# Reading a Designed Binder Against YhcF, One Replacement at a Time

The target is the DNA-binding transcriptional regulator YhcF, a GntR-family protein from *Novosphingobium*; the chain shown may be one domain of it.

Target sequence: MSPAHVFEPTYRALRERLLTATWPPGTRLESARLAAQLMVSATPVRDSLNRLLGEGLVVLHPGLGFLVPRLLEQDVRDLLTCQHHMLLHALEDATRSGLDHSVAAADNTADTPLTTRRRALIADLAQACRNRAWGYLAQQIDDRLAPVLHHEAEVLEDVAAELDSLEETWSRARDGGAPLATLIPLLGSFAQRRIAAASALLVRLAG

Starting binder, 76 residues: MSKESKNEFKKILDAIASVIGDLENKGDTPNKDAIKKLIKKIKDELKTVKSSGKGISSWYISALEQALEYLEEKLK

Here is the predicted structure of the unmutated complex.
Amino acid sequence: MSPAHVFEPTYRALRERLLTATWPPGTRLESARLAAQLMVSATPVRDSLNRLLGEGLVVLHPGLGFLVPRLLEQDVRDLLTCQHHMLLHALEDATRSGLDHSVAAADNTADTPLTTRRRALIADLAQACRNRAWGYLAQQIDDRLAPVLHHEAEVLEDVAAELDSLEETWSRARDGGAPLATLIPLLGSFAQRRIAAASALLVRLAG
Amino acid sequence: MSKESKNEFKKILDAIASVIGDLENKGDTPNKDAIKKLIKKIKDELKTVKSSGKGISSWYISALEQALEYLEEKLK
Repeated sequence: MSPAHVFEPTYRALRERLLTATWPPGTRLESARLAAQLMVSATPVRDSLNRLLGEGLVVLHPGLGFLVPRLLEQDVRDLLTCQHHMLLHALEDATRSGLDHSVAAADNTADTPLTTRRRALIADLAQACRNRAWGYLAQQIDDRLAPVLHHEAEVLEDVAAELDSLEETWSRARDGGAPLATLIPLLGSFAQRRIAAASALLVRLAG
Repeated sequence: MSKESKNEFKKILDAIASVIGDLENKGDTPNKDAIKKLIKKIKDELKTVKSSGKGISSWYISALEQALEYLEEKLK
């Protein structure tokens, strides 16, 4: 069995734990301990942590090793502002150039967690842009936001209703039943509500 | 959010879609009367929602305010 067969599942397991806020900010990520928990050797864990470091999902401190990042309130506001502008650009590009029909829409059900629905929607919107580099960078920003927003329904009101409206509007626009620009006010509200709540979101994440 | 608010918001979104569709079909010539009428409708809805005294969804108010900002930009 090649090392790649152990690395990819190890990386995915660690990434999922980071994206879902399993560990509080500042938690030390020790290779030996994680290797025992995942029933793998320390090598694929260390390799995975180095990849996650390159992706901005962990940080490396002298003497303490790998840690879960601790974002400042301004970092969260900056990431949300960047995400908002990147999504508006994607819509503008798709309006002028047409949607890339090779991108599959997410298949969500009534049982799908709100965080999964949010991330699928953002991914769909980012991929509407024909510029593939833009979609990739938008995804990286959303990955960094994911732990901060994981418990957002405990901080923000009506996240389900917000997502229902965004998903319905996106579906109609993707099917040609409405202009893509109908999403602009909803994306503005999405960004502003979370920017305004950045402090409370970080408090919930730490708690 | 109440069923009444969801229904009214859907009507507002449908009206926005119609205005945007008209803009795209007629190039850069906006139907300013239609936009002004929609702005008034949204302002009336905001007044109604804020005066109701019920537990009002902050997302609904925020979405209506963003729709106003978008439409007022189109009048410039």

The structures and the effects described here were all calculated from modelled interfaces; none was measured in an experiment.

## Step 1: A17F and I20L

Bearing the A17F and I20L substitutions, the binder was predicted to bind the target much less strongly than the starting design, which was the working design at this point. Both residues sit on the binder's first helix. Ala17 had made only light contact with the target's Ala178, Pro179 and Thr182, while Ile20 packed against Pro179, Ala181 and Thr182. Phe17 packed more fully on the same three residues that Ala17 had touched, but Leu20 kept only Ala181. One plausible reading is that the bulk added at 17 did not make up for the poorer fit at 20, though the pair was never separated. The starting design was carried forward.

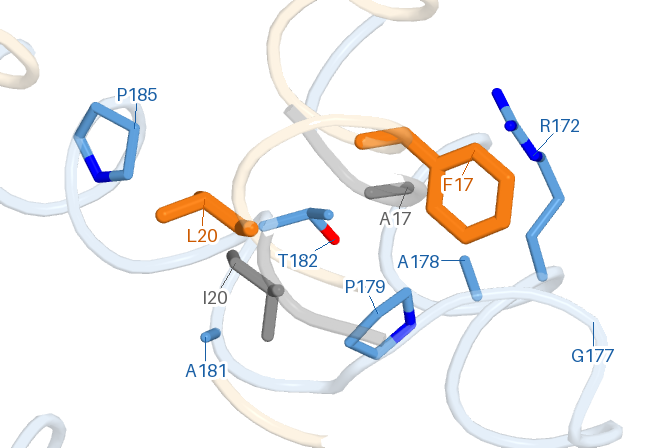
A17F and I20L on the binder, with the old side chains in gray, the new ones in orange and target residues including Ala178, Pro179, Ala181 and Thr182 in blue. These views use one predicted model apiece and draw its polar contacts as dashes; the text goes by what most predictions agree on, which may be fewer bonds.

## Step 2: F9Y and K10E

Variant F9Y plus K10E, scored against the target, showed a large predicted loss in affinity. These neighbors lie near the start of helix 1. Phe9 had packed on the target's Leu186, and Lys10 had formed a salt bridge with the target's Glu168. Tyr9 made only slight contact with Ser165 and Leu186, and Glu10 held no lasting contact at all. Ile20 also lost its packing on Thr182. Charge offers a likely reason for part of this: a glutamate at 10 cannot pair with a target glutamate and would tend to repel it. How much Tyr9 contributed cannot be told from the pair. The working design stayed as it was.

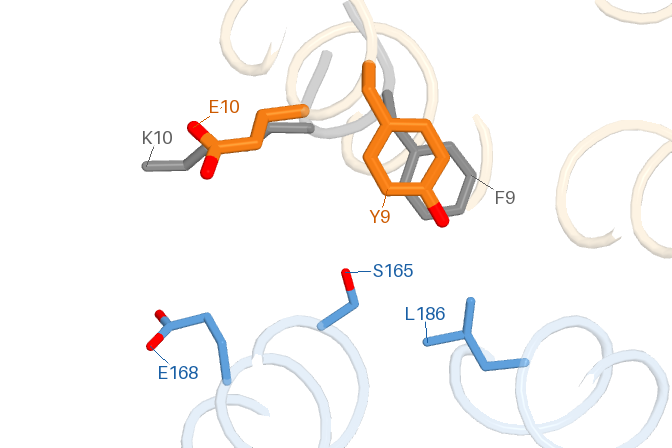
F9Y and K10E on the binder, shown with the target's Ser165, Glu168 and Leu186.

## Step 3: F9S

Following F9S, the complex with the target was predicted to be less stable, by a plain margin. This replacement tested position 9 alone. Phe9 had packed its aromatic ring on the target's Leu186; Ser9 reached nothing steadily. Elsewhere on helix 1, Ala17 gained packing on Thr182, Ile20 on Pro185 and Glu24 on Ala181, while Ile20 gave up Pro179. Those gains evidently did not compensate. The probable reason is size and polarity, since serine is too small and too polar to replace a large hydrophobic side chain beside a leucine. Phe9 was kept.

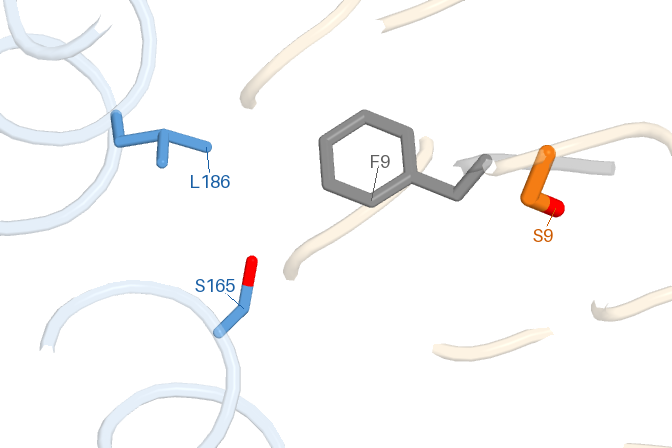
F9S on the binder, shown with the target's Ser165 and Leu186.

## Step 4: Q66L

Here Q66L is examined. Binding to the target was predicted to be strongly diminished by it. Gln66 is on helix 3, where it packed on the target's Pro185, Gly188 and Ser189. Leu66 packed on all three and added Gln192, so the contacts alone do not explain the result. The replacement did remove a polar side chain from a spot bordered by the target's Ser189 and Gln192, which may be less welcoming to a purely hydrophobic group, but that remains a guess. It is a useful reminder that more contacts need not mean a better predicted interface. Gln66 stayed.

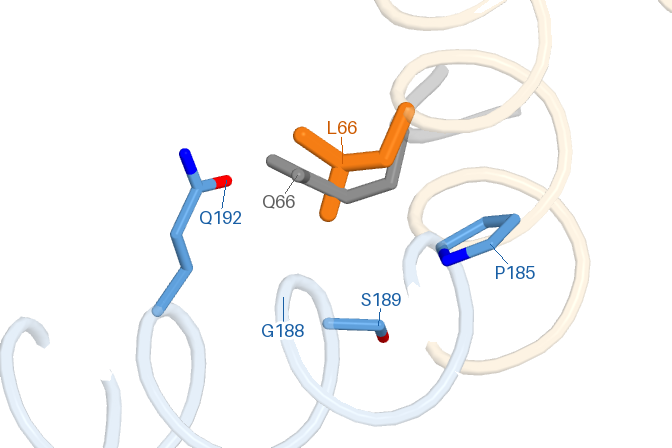
Q66L on the binder, shown with the target's Pro185, Gly188, Ser189 and Gln192.

## Step 5: A17G and S62D

When A17G and S62D were modeled together, the complex with the target was destabilized, again by a plain margin in the prediction. Ala17 is the helix 1 position seen in step 1; Ser62 is on helix 3, where it hydrogen-bonded to the target's Ser189 and packed on Arg193. Gly17 still made only light contact, now with Pro179, Ala181 and Thr182. Asp62 kept Arg193 but lost the hydrogen bond to Ser189. Around them, Ile20 lost Pro179 and Thr182 and Gln66 lost Pro185, while Ile16 gained Pro185 and the backbone of Trp59 gained a hydrogen bond to Ser189. The lost polar contact at 62 and the weaker packing by Ile20 may both have counted, but the pair does not divide the blame. Neither replacement was retained.

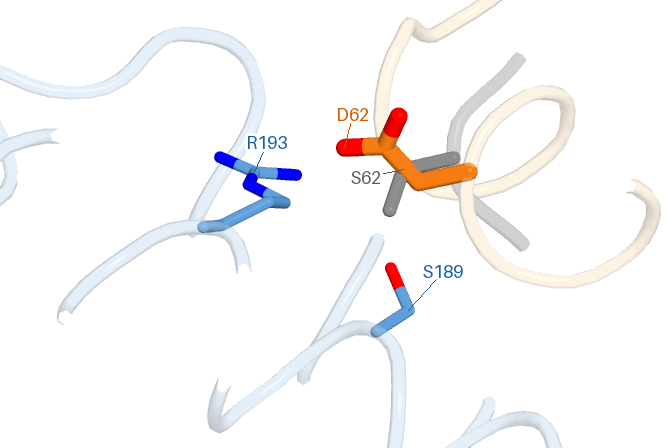
S62D on the binder, shown with the target's Ser189 and Arg193.

## Step 6: Y70F

With Y70F set against the working design, the predicted binding came out better. Tyr70 sits on helix 3 and packed on the target's Ile184 and Pro185. Phe70 packed on the same two residues, so the contact list did not change. The only chemical difference is the ring's hydroxyl group. Its removal probably suits a neighborhood of isoleucine and proline, where a hydroxyl has no listed polar partner. Y70F was adopted, and the working design from here on carried Phe70.

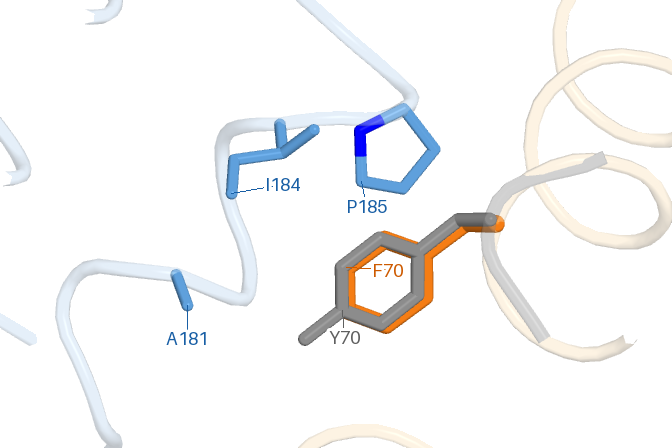
Y70F on the binder, shown with the target's Ala181, Ile184 and Pro185.

## Step 7: D14E and E24R

Bearing the D14E and E24R substitutions, the binder was predicted to bind the target much less strongly. Both positions are on helix 1. Asp14 had a salt bridge with the target's Arg172, and Glu14 preserved it. Glu24 had brushed Thr95 and Pro179; Arg24 touched only Thr95. The wider interface shifted: Leu13 gained Thr182 and Pro185 and Ala17 gained Pro179, while Met1 lost Ala161, Ile20 lost Pro179 and Trp59 lost Ser189. Glutamate is one carbon longer than aspartate, so keeping the salt bridge may have required neighbors to move, but the effect cannot be assigned to either replacement. The Phe70 design remained the reference.

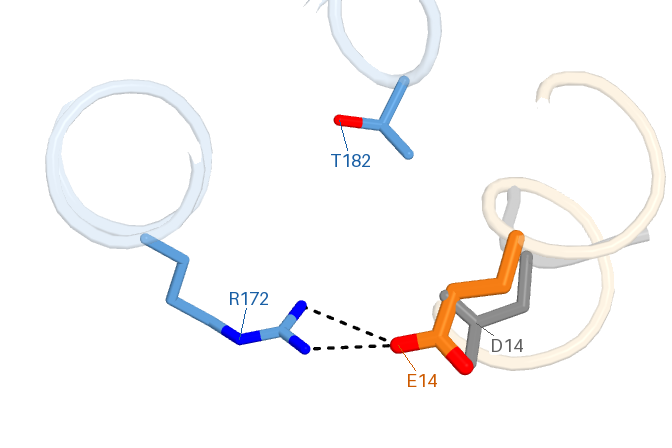
D14E on the binder, with the old binder laid onto the new pose, near the target's Arg172 and Thr182.

## Step 8: K10I

Variant K10I, scored against the target, gave a large predicted loss in affinity. Here position 10 was tested by itself. Lys10 had paired with the target's Glu168; Ile10 only grazed Arg172. The binder's Lys6 took up a salt bridge with Glu168, and Leu13 gained Thr182 and Pro185, yet Met1 lost Ala161, Ile20 lost Pro179 and Phe70 lost Pro185. Isoleucine has no charge to offer the glutamate, and the substitute salt bridge from Lys6 apparently did not restore what was lost. Lys10 was kept.

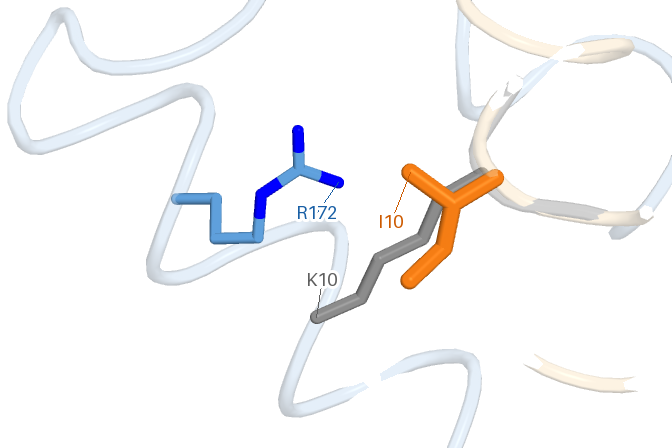
K10I on the binder, with the old binder laid onto the new pose, near the target's Arg172.

## Step 9: W59F

Following W59F, the complex with the target was predicted to be far less stable. Trp59 is on helix 3, and in this working design it packed on the target's Ala161, Glu162, Ser165, Leu186, Ser189 and Arg193. Phe59 held all of these except Ser189, and Met1 lost its packing on Ala161. Phenylalanine keeps the aromatic character but is smaller, so reduced coverage of the surface is a reasonable explanation in this setting. Trp59 stayed in place.

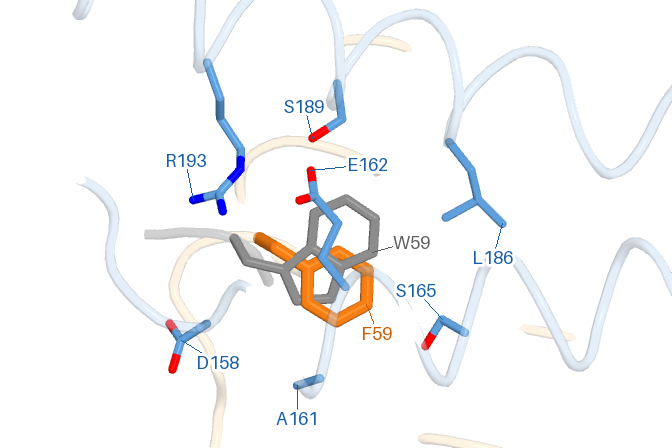
W59F on the binder, shown with target residues including Ala161, Glu162, Ser165, Leu186, Ser189 and Arg193.

## Step 10: L13I

Here L13I is examined. Binding to the target was predicted to be essentially unaffected by it. Leu13, on helix 1, made light contact with the target's Thr169, Thr182 and Leu186, and Ile13 touched the same three. The two side chains are equally large and similarly hydrophobic, which fits the lack of change at a lightly used position. With nothing gained, the working design kept Leu13.

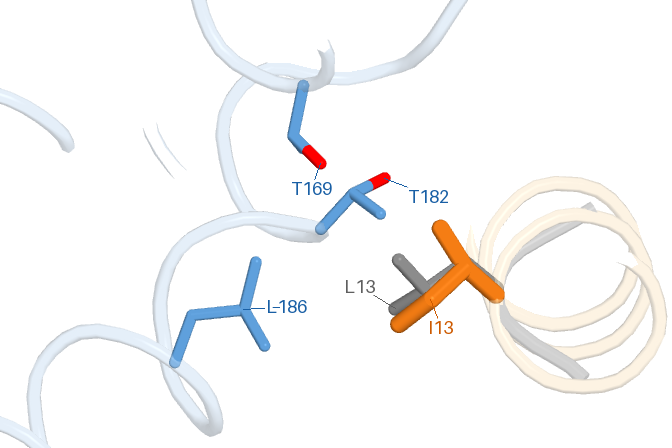
L13I on the binder, shown with the target's Thr169, Thr182 and Leu186.

## Step 11: D14E and A17Q

When D14E and A17Q were modeled together, the complex with the target was strongly destabilized, according to the prediction. Gln17 packed on Ala178, Pro179 and Thr182, which Ala17 had only touched. Glu14, however, lost the salt bridge to the target's Arg172 and made no steady contact, unlike the same residue in step 7. Losing that charge pair is the likeliest cost visible here, although Gln17 may have contributed, perhaps by crowding. Asp14 and Ala17 were both retained.

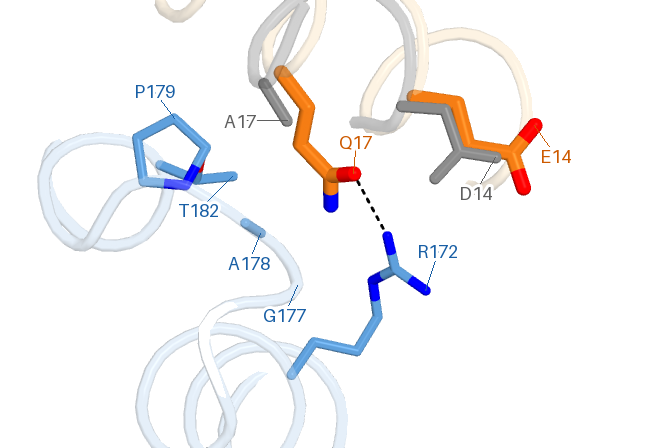
D14E and A17Q on the binder, shown with target residues including Arg172, Ala178, Pro179 and Thr182.

## Step 12: S58E and A63Y

For S58E with A63Y, compared with the working design, the predicted binding was better. Both positions are on helix 3. Ser58 had hydrogen-bonded to the target's Arg193; Glu58 only lightly touched Asp158 and Arg193. Ala63 had skimmed Leu186 and Ser189, whereas Tyr63 packed on Pro185 and Leu186. Phe9 gained Ser165, while Met1 lost Ala161 and Trp59 lost Ala161 and Ser189. The larger aromatic surface at 63 is the most visible gain, but the two replacements were not tested apart. Both were adopted, joining Phe70 in the working design.

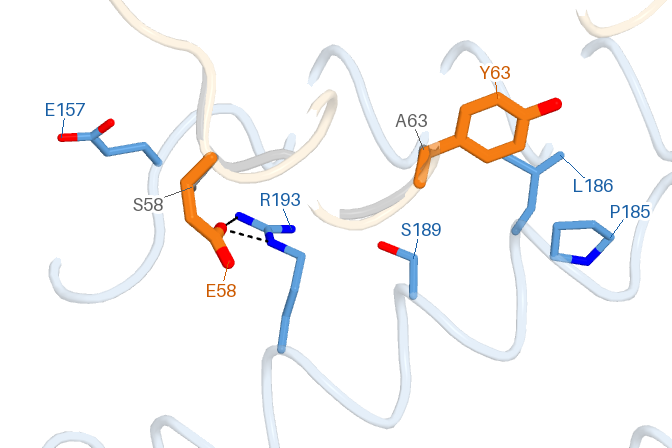
S58E and A63Y on the binder, shown with the target's Glu157, Pro185, Leu186, Ser189 and Arg193.

## Step 13: G55K and W59F

Bearing the G55K and W59F substitutions, the binder was predicted to bind the target with about the same strength. Gly55, in the loop before helix 3, had no steady target contact; Lys55 formed a salt bridge with the target's Glu157. Trp59 now packed on Glu162, Ser165 and Arg193, and Phe59 exchanged Ser165 for Leu186. The new charge pair brought no visible net benefit, perhaps because an exposed salt bridge often gains little. The working design was unchanged.

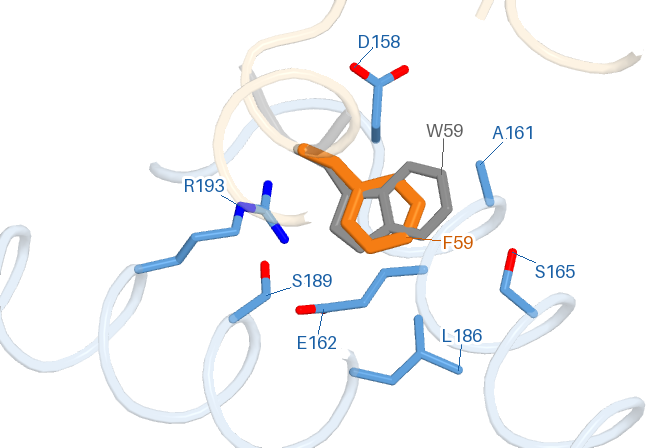
W59F on the binder, shown with target residues including Glu162, Ser165, Leu186 and Arg193.

## Step 14: W59F

Variant W59F, scored alone against the target, showed no clear predicted change in affinity. The contacts shifted as in step 13: Phe59 kept Glu162 and Arg193 and traded Ser165 for Leu186. In step 9 the same replacement had carried a large penalty. The difference lies in the surroundings, which now included Glu58 and Tyr63, and Trp59 already had fewer contacts to lose. Trp59 was kept, as Phe59 offered no advantage.

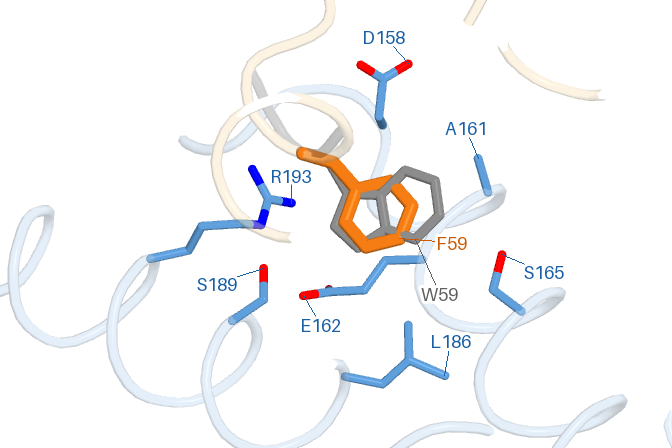
W59F on the binder, shown with target residues including Asp158, Ala161, Glu162, Ser165, Leu186 and Arg193.

## Step 15: V49A

Following V49A, the complex with the target was predicted to be about equally stable. Val49 lies on helix 2 and had no steady target contact; neither did Ala49. A smaller side chain away from the interface would be expected to have little direct effect on binding. The working design kept Val49.

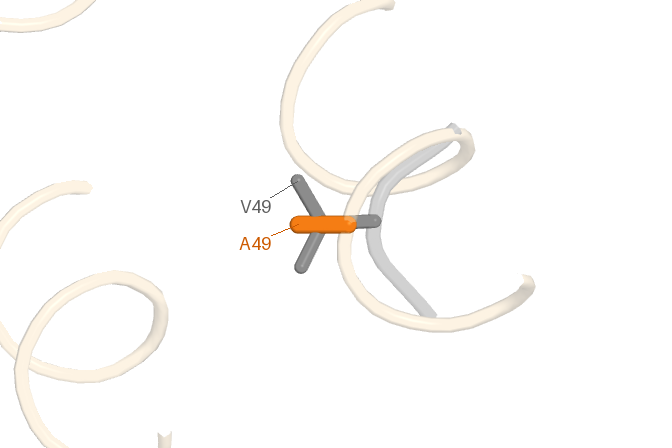
V49A on the binder, where no target residue is close enough to be drawn.

## The final design

The best design overall was the one reached at step 12, carrying Y70F, S58E and A63Y. It was predicted to bind far better than the starting binder.

Final binder sequence: MSKESKNEFKKILDAIASVIGDLENKGDTPNKDAIKKLIKKIKDELKTVKSSGKGISEWYISYLEQALEFLEEKLK

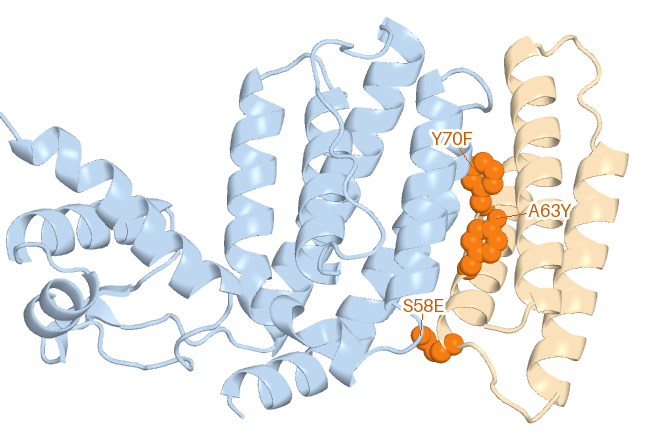
The whole final complex, with the target in pale blue, the binder in pale orange and the side chains that differ from the start as orange spheres.

## What this target wants from a binder

The predictions favor a binder that lays helices 1 and 3 against the target's hydrophobic patch around Ile184, Pro185 and Leu186, and meets the charged and polar residues at its edges with matching partners.

On helix 1, position 9 favors a large hydrophobic side chain: serine cost binding, and tyrosine fared poorly only in a pair. Position 10 favors lysine, opposite Glu168; isoleucine was costly alone, although this salt bridge is not among the main contacts of the final model. Position 14 favors aspartate facing Arg172, since glutamate appeared in two much weaker pairs, with the salt bridge kept in one and lost in the other. Alanine at 17 and isoleucine at 20 look best left alone, but their alternatives were tried only in combinations. Position 13 accepts leucine or isoleucine.

On helix 3, position 70 favors phenylalanine over tyrosine. Position 66 favors glutamine over leucine, for reasons the contacts leave open. Serine at 62 can hydrogen-bond to Ser189, and aspartate there did worse in a pair. Tyrosine at 63 adds packing on Pro185 and Leu186, though its benefit is not separated from that of Glu58. Position 59 wants an aromatic side chain, with tryptophan clearly preferred before those two changes and phenylalanine about equal after them.

The main things to avoid are losing the hydrophobic anchor at 9, removing or reversing the charge at 10, and judging a replacement by its number of contacts alone. A result at one position may also need checking again once its neighbors change.